User: A phenylalanine in a loop of the target, a putative transposase from Pseudomonadota, meets both helices of a 64-residue minibinder.

Target: MPDYRRFRVPGGTYFFTVNLLERRLDLLVRHVDALRAAVRATRRDRPFHIDAWVVLPDHMHCVWTLPPGDDDYSNRWKAIKIRFAQALPRTERRSKVRIERGERGIWQRRFWEHTIRDETNYARHIDYVHWNPVKHGHVQQVKDWPYSSFHRYVKQGFYPSDWSGEPDFMKTEDWGKEQTESTMRSKKAER

Starting binder: MMTKEEIRKELKELEKELIREYREARASGASDKIYYKLLFLFGIIDYILEVVLPDDDDDDDDDF

Predicted structure:
């Protein structure tokens, strides 16, 4: 009936999970300044809003909102991945041989994408992003993870600083089903 | 006609009002619908302030 999901813009609002190729590494946090610079440069070239973002050692989650008429999150991710990989010190290079693509050997080719459908879906994904470091066992409290948009939301007054992070909706079968229905995007986005 | 600076100021004030309403709704046990709407409206305003009417490099809007 109503399709308020398209009210945001043709570009829409999206949730992403993006992984390192080698999940045992901690490159994202060890080189978080390079990641931040890659994202800043990409946002300058192709504007978008980061509604929420959390960086874990081997993967990240975020919610983005793209401008009207622009649904090209694929090229934005491509630029970020290339810029990050190219900024890494030589001591972090993988075994050398396929560097000509810049990002190959650092990132998984695919990433997970979920198009945000409505206000409830939006709010749940914002909370999920911020709770994630506790979910993965990196910290006991959300406030203790430094690489998170959570701190911006606390400064603005939206979350209490001691927010516990585990919303009741994450225990429901509806949420579990929705997470399973997320789609592995776009094997081409990384190429 | 409002200038870009005046529009940004009004949107920031609206953001503060939405945050206040969110806190009150949460404290009073209001329905989840109200929480979701307020967070969503906050997201829209934040998008406008960051993408549509950006303040050129005057801030430290890096999340970390």

How do they fit together?

Reply: That residue is target Phe158. The binder's second helix also reaches target Tyr122 and His49, and its acidic tail ends beside target Trp53. All structures and binding effects here come from computation, not measurement. Each trial alters the best binder so far, called the parent.

User: Are glutamate in place of Arg23, alanine in place of Leu39 and arginine in place of Asp62 predicted to strengthen or weaken binding?

Reply: Arg23, in the first helix, grazes target Gly157. Leu39, in the second, nestles against target Tyr122, Ala123, Ile126, Tyr153 and Phe158. The tail's Asp62 pairs with target Arg36 and Arg40. The substitutions are predicted to weaken binding. Ala39 reaches only Phe158, and Arg62 sits near Arg36, so lost packing and charge repulsion may both contribute.

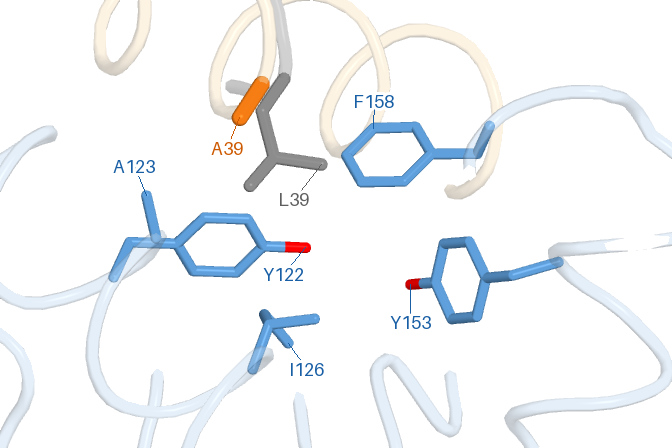
Alanine (orange) in place of Leu39 (gray), with target Tyr122, Ile126, Tyr153 and Phe158 (blue). The close-ups each come from a single predicted structure, whose polar contacts are dashed; a bond that most other predictions lack is treated as absent in the text.

User: Do glutamate in place of Asp63 and leucine in place of Phe64 gain affinity?

Reply: Asp63 pairs with target Arg152, while Phe64 occupies a pocket including target Val32, Arg36, Trp53, Val55 and Tyr147. Predicted affinity is essentially unchanged, so the parent stays. Glu63 turns to target Arg40, and Leu64 keeps much of the pocket packing, apparently enough.

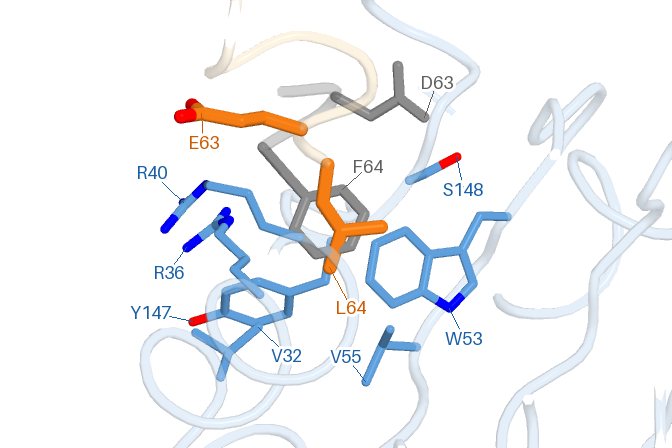
Leucine in place of Phe64 and glutamate in place of Asp63, near target Arg40 and Trp53.

User: Consider histidine in place of Ile19 and leucine in place of Tyr36. Do they raise, lower or preserve binding?

Reply: Ile19 lies along target Gln156, Gly157 and Phe158, and Tyr36 covers target Thr120 and Ala123. Predicted binding falls sharply. No reliable bound arrangement emerges, so contacts cannot explain the loss.

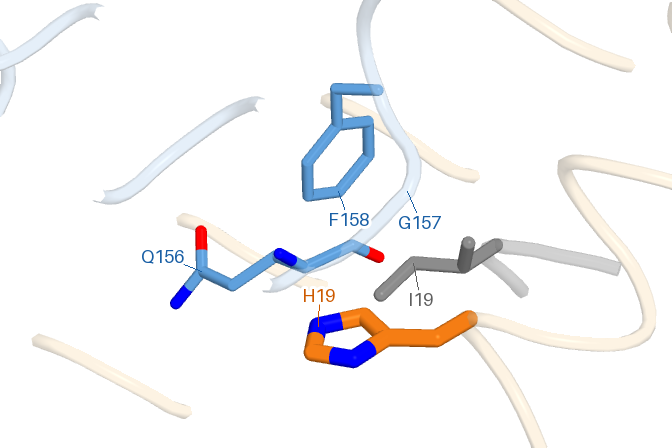
Histidine in place of Ile19, near target Gln156, Gly157 and Phe158.

User: Imagine glutamate in place of Asp62 and glutamine in place of Asp63. How does affinity compare?

Reply: The aspartates pair with target Arg36, Arg40 and Arg152. Modelled affinity is comparable, and neither substitution is kept. Glu62 retains its salt bridges, while Gln63 hydrogen-bonds to Arg152 and touches target Ile50 and Trp53, perhaps offsetting its lost charge.

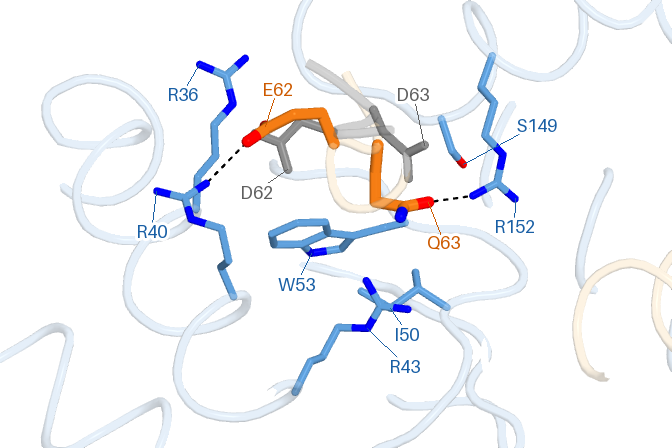
Glutamine in place of Asp63 and glutamate in place of Asp62, near target Arg36, Arg40 and Arg152.

User: With asparagine in place of both Arg23 and Asp60, does the binder attach better?

Reply: Arg23 only brushes target Gly157, and Asp60 has no steady partner. It is expected to attach about as before, so the parent stands. Asn23 hydrogen-bonds to the Gly157 backbone, apparently to little effect.

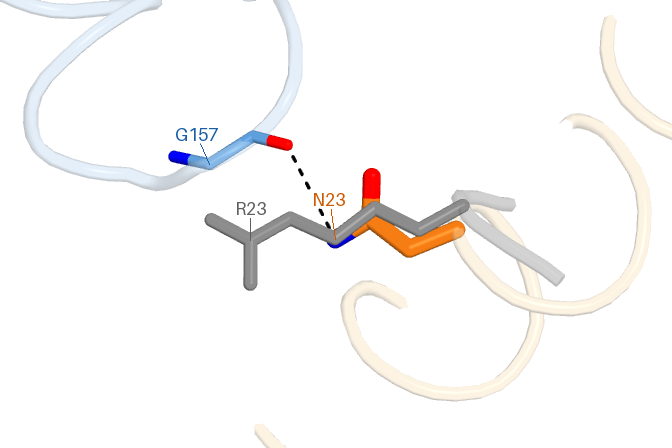
Asparagine in place of Arg23, near target Gly157.

User: Do glutamate in place of Asp62 and glutamine in place of Phe64 strengthen or weaken binding?

Reply: Asp62 pairs with target Arg36 and Arg40, and Phe64 fills the pocket. Predicted binding weakens. Gln64 barely reaches the target, and both Glu62 and binder Asp63 are left without salt bridges. Since glutamate was tolerated earlier, the likely cause is a polar residue failing to anchor the tail.

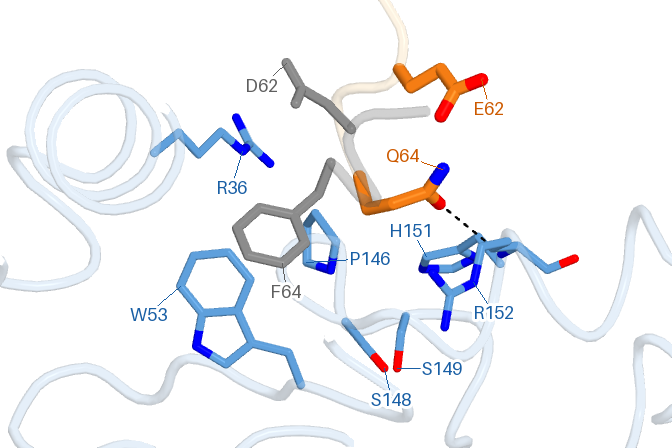
Glutamine in place of Phe64 and glutamate in place of Asp62, near target Arg36, Trp53 and Arg152.

User: Is there an affinity gain from tyrosine in place of Phe40 and aspartate in place of Glu50?

Reply: On the second helix, Phe40 contacts target Phe7, Arg8, Glu119 and Tyr122, while Glu50 pairs with target Arg43 and touches target His49. Yes, computed affinity improves, making this the parent. Tyr40 loses Tyr122, while Asp50 keeps its contacts and adds a hydrogen bond to His49. That bond may help, though neither substitution is tested alone.

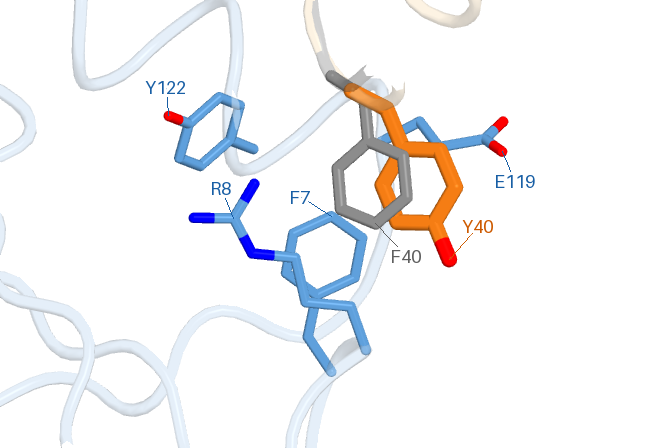
Tyrosine in place of Phe40, near target Phe7, Arg8, Glu119 and Tyr122.

User: Take alanine in place of Lys37 and leucine in place of Phe64. Is binding raised, lowered or preserved?

Reply: Lys37 forms a salt bridge with target Glu119, and Phe64 sits in the pocket. Predicted binding rises, and both substitutions carry forward. Ala37 hardly touches Glu119, and Leu64 rests on target Arg36, Trp53, Val55 and Tyr147. Binder Tyr47 and Asp63 gain some packing, but the contacts offer no clear explanation.

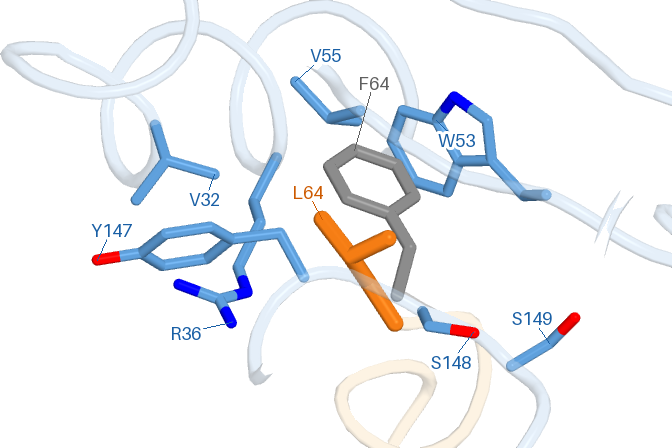
Leucine in place of Phe64, near target Arg36, Trp53, Val55 and Tyr147.

User: Picture tryptophan in place of Tyr22, histidine in place of Tyr36 and methionine in place of Tyr47. How does affinity compare?

Reply: Tyr22 touches target Phe158; Tyr36, target Glu119, Thr120 and Ala123; and Tyr47, target Pro10, His49, Thr65 and Leu66. Predicted affinity is roughly unchanged, and the parent remains. Trp22 keeps Phe158, His36 adds a hydrogen bond to Thr120, and Met47 loses Pro10 and Leu66. Gains and losses may cancel.

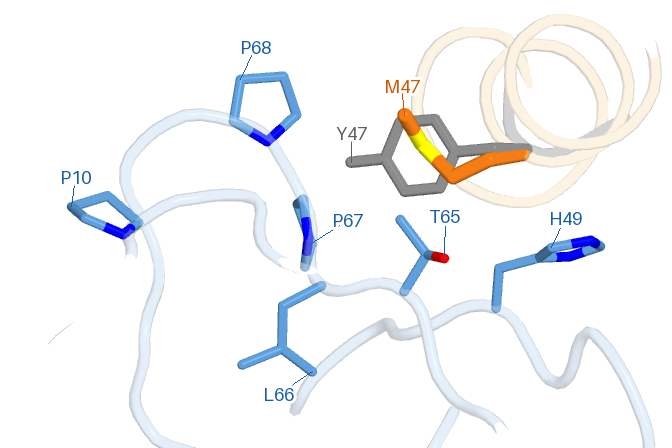
Methionine in place of Tyr47, near target Pro10, His49, Thr65 and Leu66.

User: Does it attach better with leucine in place of Ile19, glutamine in place of Tyr22 and isoleucine in place of Tyr40?

Reply: Ile19 and Tyr22 meet the target's Phe158 loop, and Tyr40 now touches target Glu119 and Tyr122. No, it is predicted to attach less well. Leu19 keeps only Phe158, Gln22 hydrogen-bonds to that residue's backbone, and Ile40 adds target Phe7. Reduced loop coverage is one possible cause.

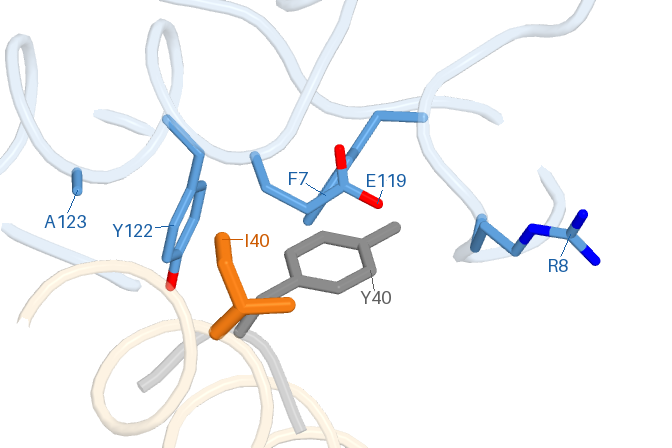
Isoleucine in place of Tyr40, near target Phe7, Glu119 and Tyr122.

User: Do tyrosine in place of Phe42 and glutamate in place of Asp60 strengthen or weaken binding?

Reply: Phe42 leans on target Gln156 and Phe158, and Asp60 now skims target Arg40. Predicted binding stays about the same, so neither is kept. Tyr42 retains only Phe158 and Glu60 has no steady contact, suggesting the lost contacts matter little.

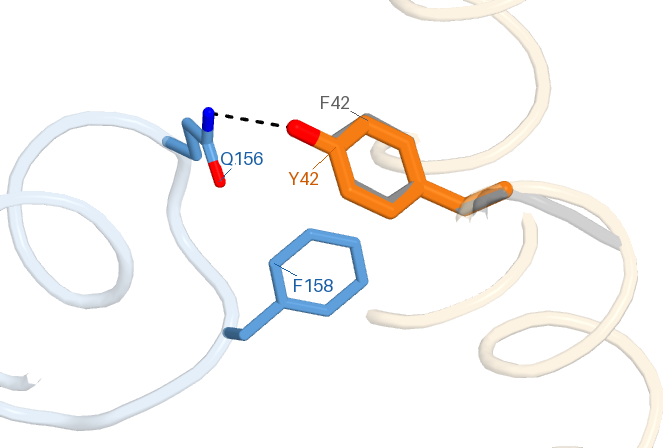
Tyrosine in place of Phe42, near target Gln156 and Phe158.

User: Do histidine in place of Arg23 and glutamine in place of Tyr47 gain affinity?

Reply: Here Arg23 hydrogen-bonds to target Gly157, and Tyr47 spans target Pro10, His49, Thr65 and Leu66. No, computed affinity drops. His23 keeps the bond and adds target Phe158, while Gln47 loses Pro10 and Leu66. Methionine loses those too in a neutral trial, so glutamine's polarity, or His23, may be responsible.

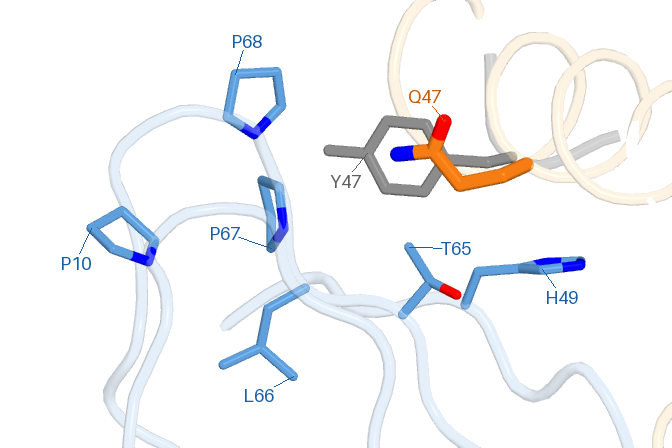
Glutamine in place of Tyr47, near target Pro10, His49, Thr65 and Leu66.

User: Consider histidine in place of Tyr36, phenylalanine in place of Leu39 and alanine in place of Phe42. Does binding rise, fall or hold?

Reply: Tyr36 covers target Glu119, Thr120 and Ala123; Leu39, target Tyr122, Ala123 and Phe158; and Phe42, target Gln156 and Phe158. Modelled binding rises, giving a new parent. His36 hydrogen-bonds to Thr120, Phe39 adds target Ile126 and Tyr153, and Ala42 keeps Phe158. Binder Glu15 and Asp46 gain hydrogen bonds to Gln156. Alanine may make room for the larger ring a helical turn away, but the credit belongs to the set.

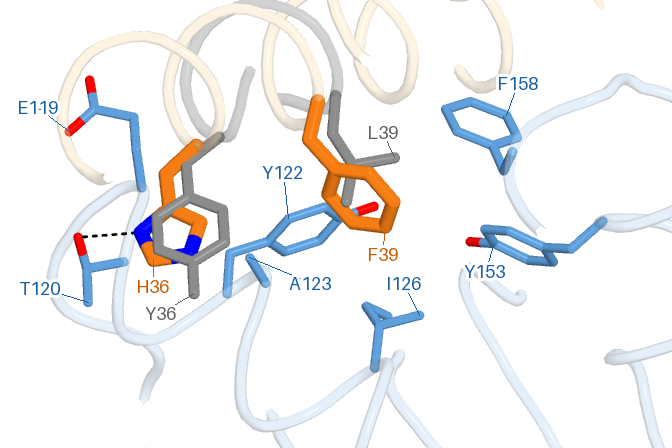
Phenylalanine in place of Leu39 and histidine in place of Tyr36, near target Thr120, Ile126, Tyr153 and Phe158.

User: Imagine alanine in place of Leu11 and phenylalanine in place of Ile19. How does affinity compare?

Reply: Leu11 has no steady target contact, while Ile19 follows target Gln156, Gly157 and Phe158. Predicted affinity is lower. Ala11 still lacks a partner, and Phe19 loses Gly157. The ring may fit the loop poorly, though alanine could also loosen the binder's fold.

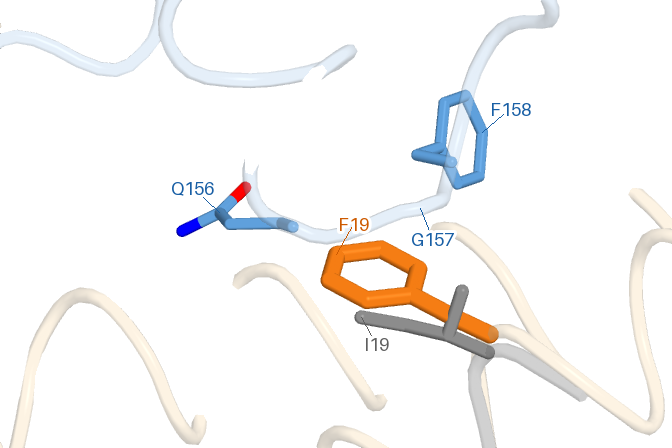
Phenylalanine in place of Ile19, near target Gln156, Gly157 and Phe158.

User: Does it attach better with phenylalanine in place of Ile19, leucine in place of Asp61 and tryptophan in place of Leu64?

Reply: Ile19 lines that same loop, Asp61 has no lasting contact, and Leu64 occupies the pocket. No, predicted attachment is far weaker. Phe19 again loses target Gly157, and Leu61 meets target Arg40 and Arg43. Trp64 gains target Leu35, Val39 and Ile50 but loses target Tyr147, while binder Asp63 loses its packing. A crowded tail may compound a poor loop fit.

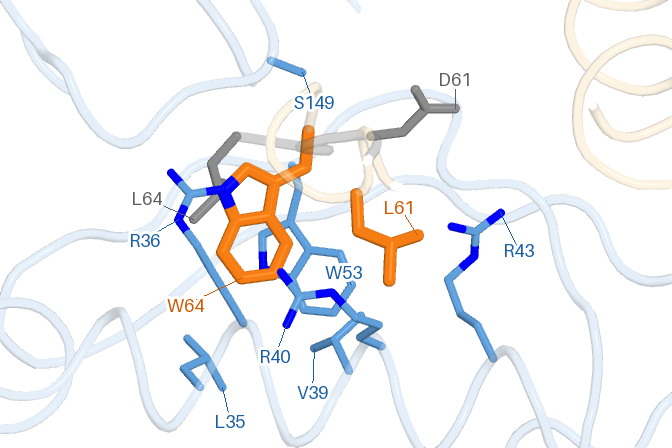
Tryptophan in place of Leu64 and leucine in place of Asp61, near target Arg36, Arg40, Arg43 and Trp53.

User: Which design comes out best?

Reply: The current parent, which carries His36, Ala37, Phe39, Tyr40, Ala42, Asp50 and Leu64. It is predicted to bind far better than the start, with a confidently modelled interface.

Final binder: MMTKEEIRKELKELEKELIREYREARASGASDKIYHALFYLAGIIDYILDVVLPDDDDDDDDDL

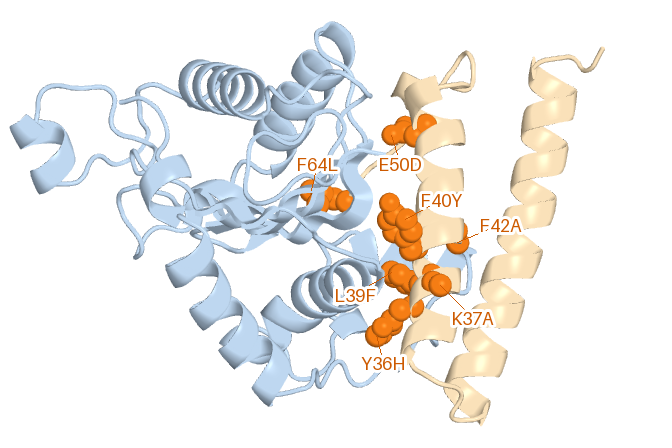
The final complex, with the target pale blue, the binder pale orange and side chains that differ from the start as orange spheres.

User: What does this target want from a binder?

Reply: Since the substitutions come in groups, individual preferences are inferences. Around target Phe158, the predictions favor isoleucine at binder position 19 and phenylalanine at 39 paired with alanine at 42. Along the second helix, they favor histidine or tyrosine at 36, an aromatic ring at 40, tyrosine or methionine at 47, and aspartate at 50 facing target Arg43 and His49. The favored tail stays acidic beside the target's arginines and ends in leucine or phenylalanine against target Trp53.

The predictions argue against alanine at 39, positive charge at 62, glutamine at 47, glutamine or tryptophan at 64, and histidine, leucine or phenylalanine at 19.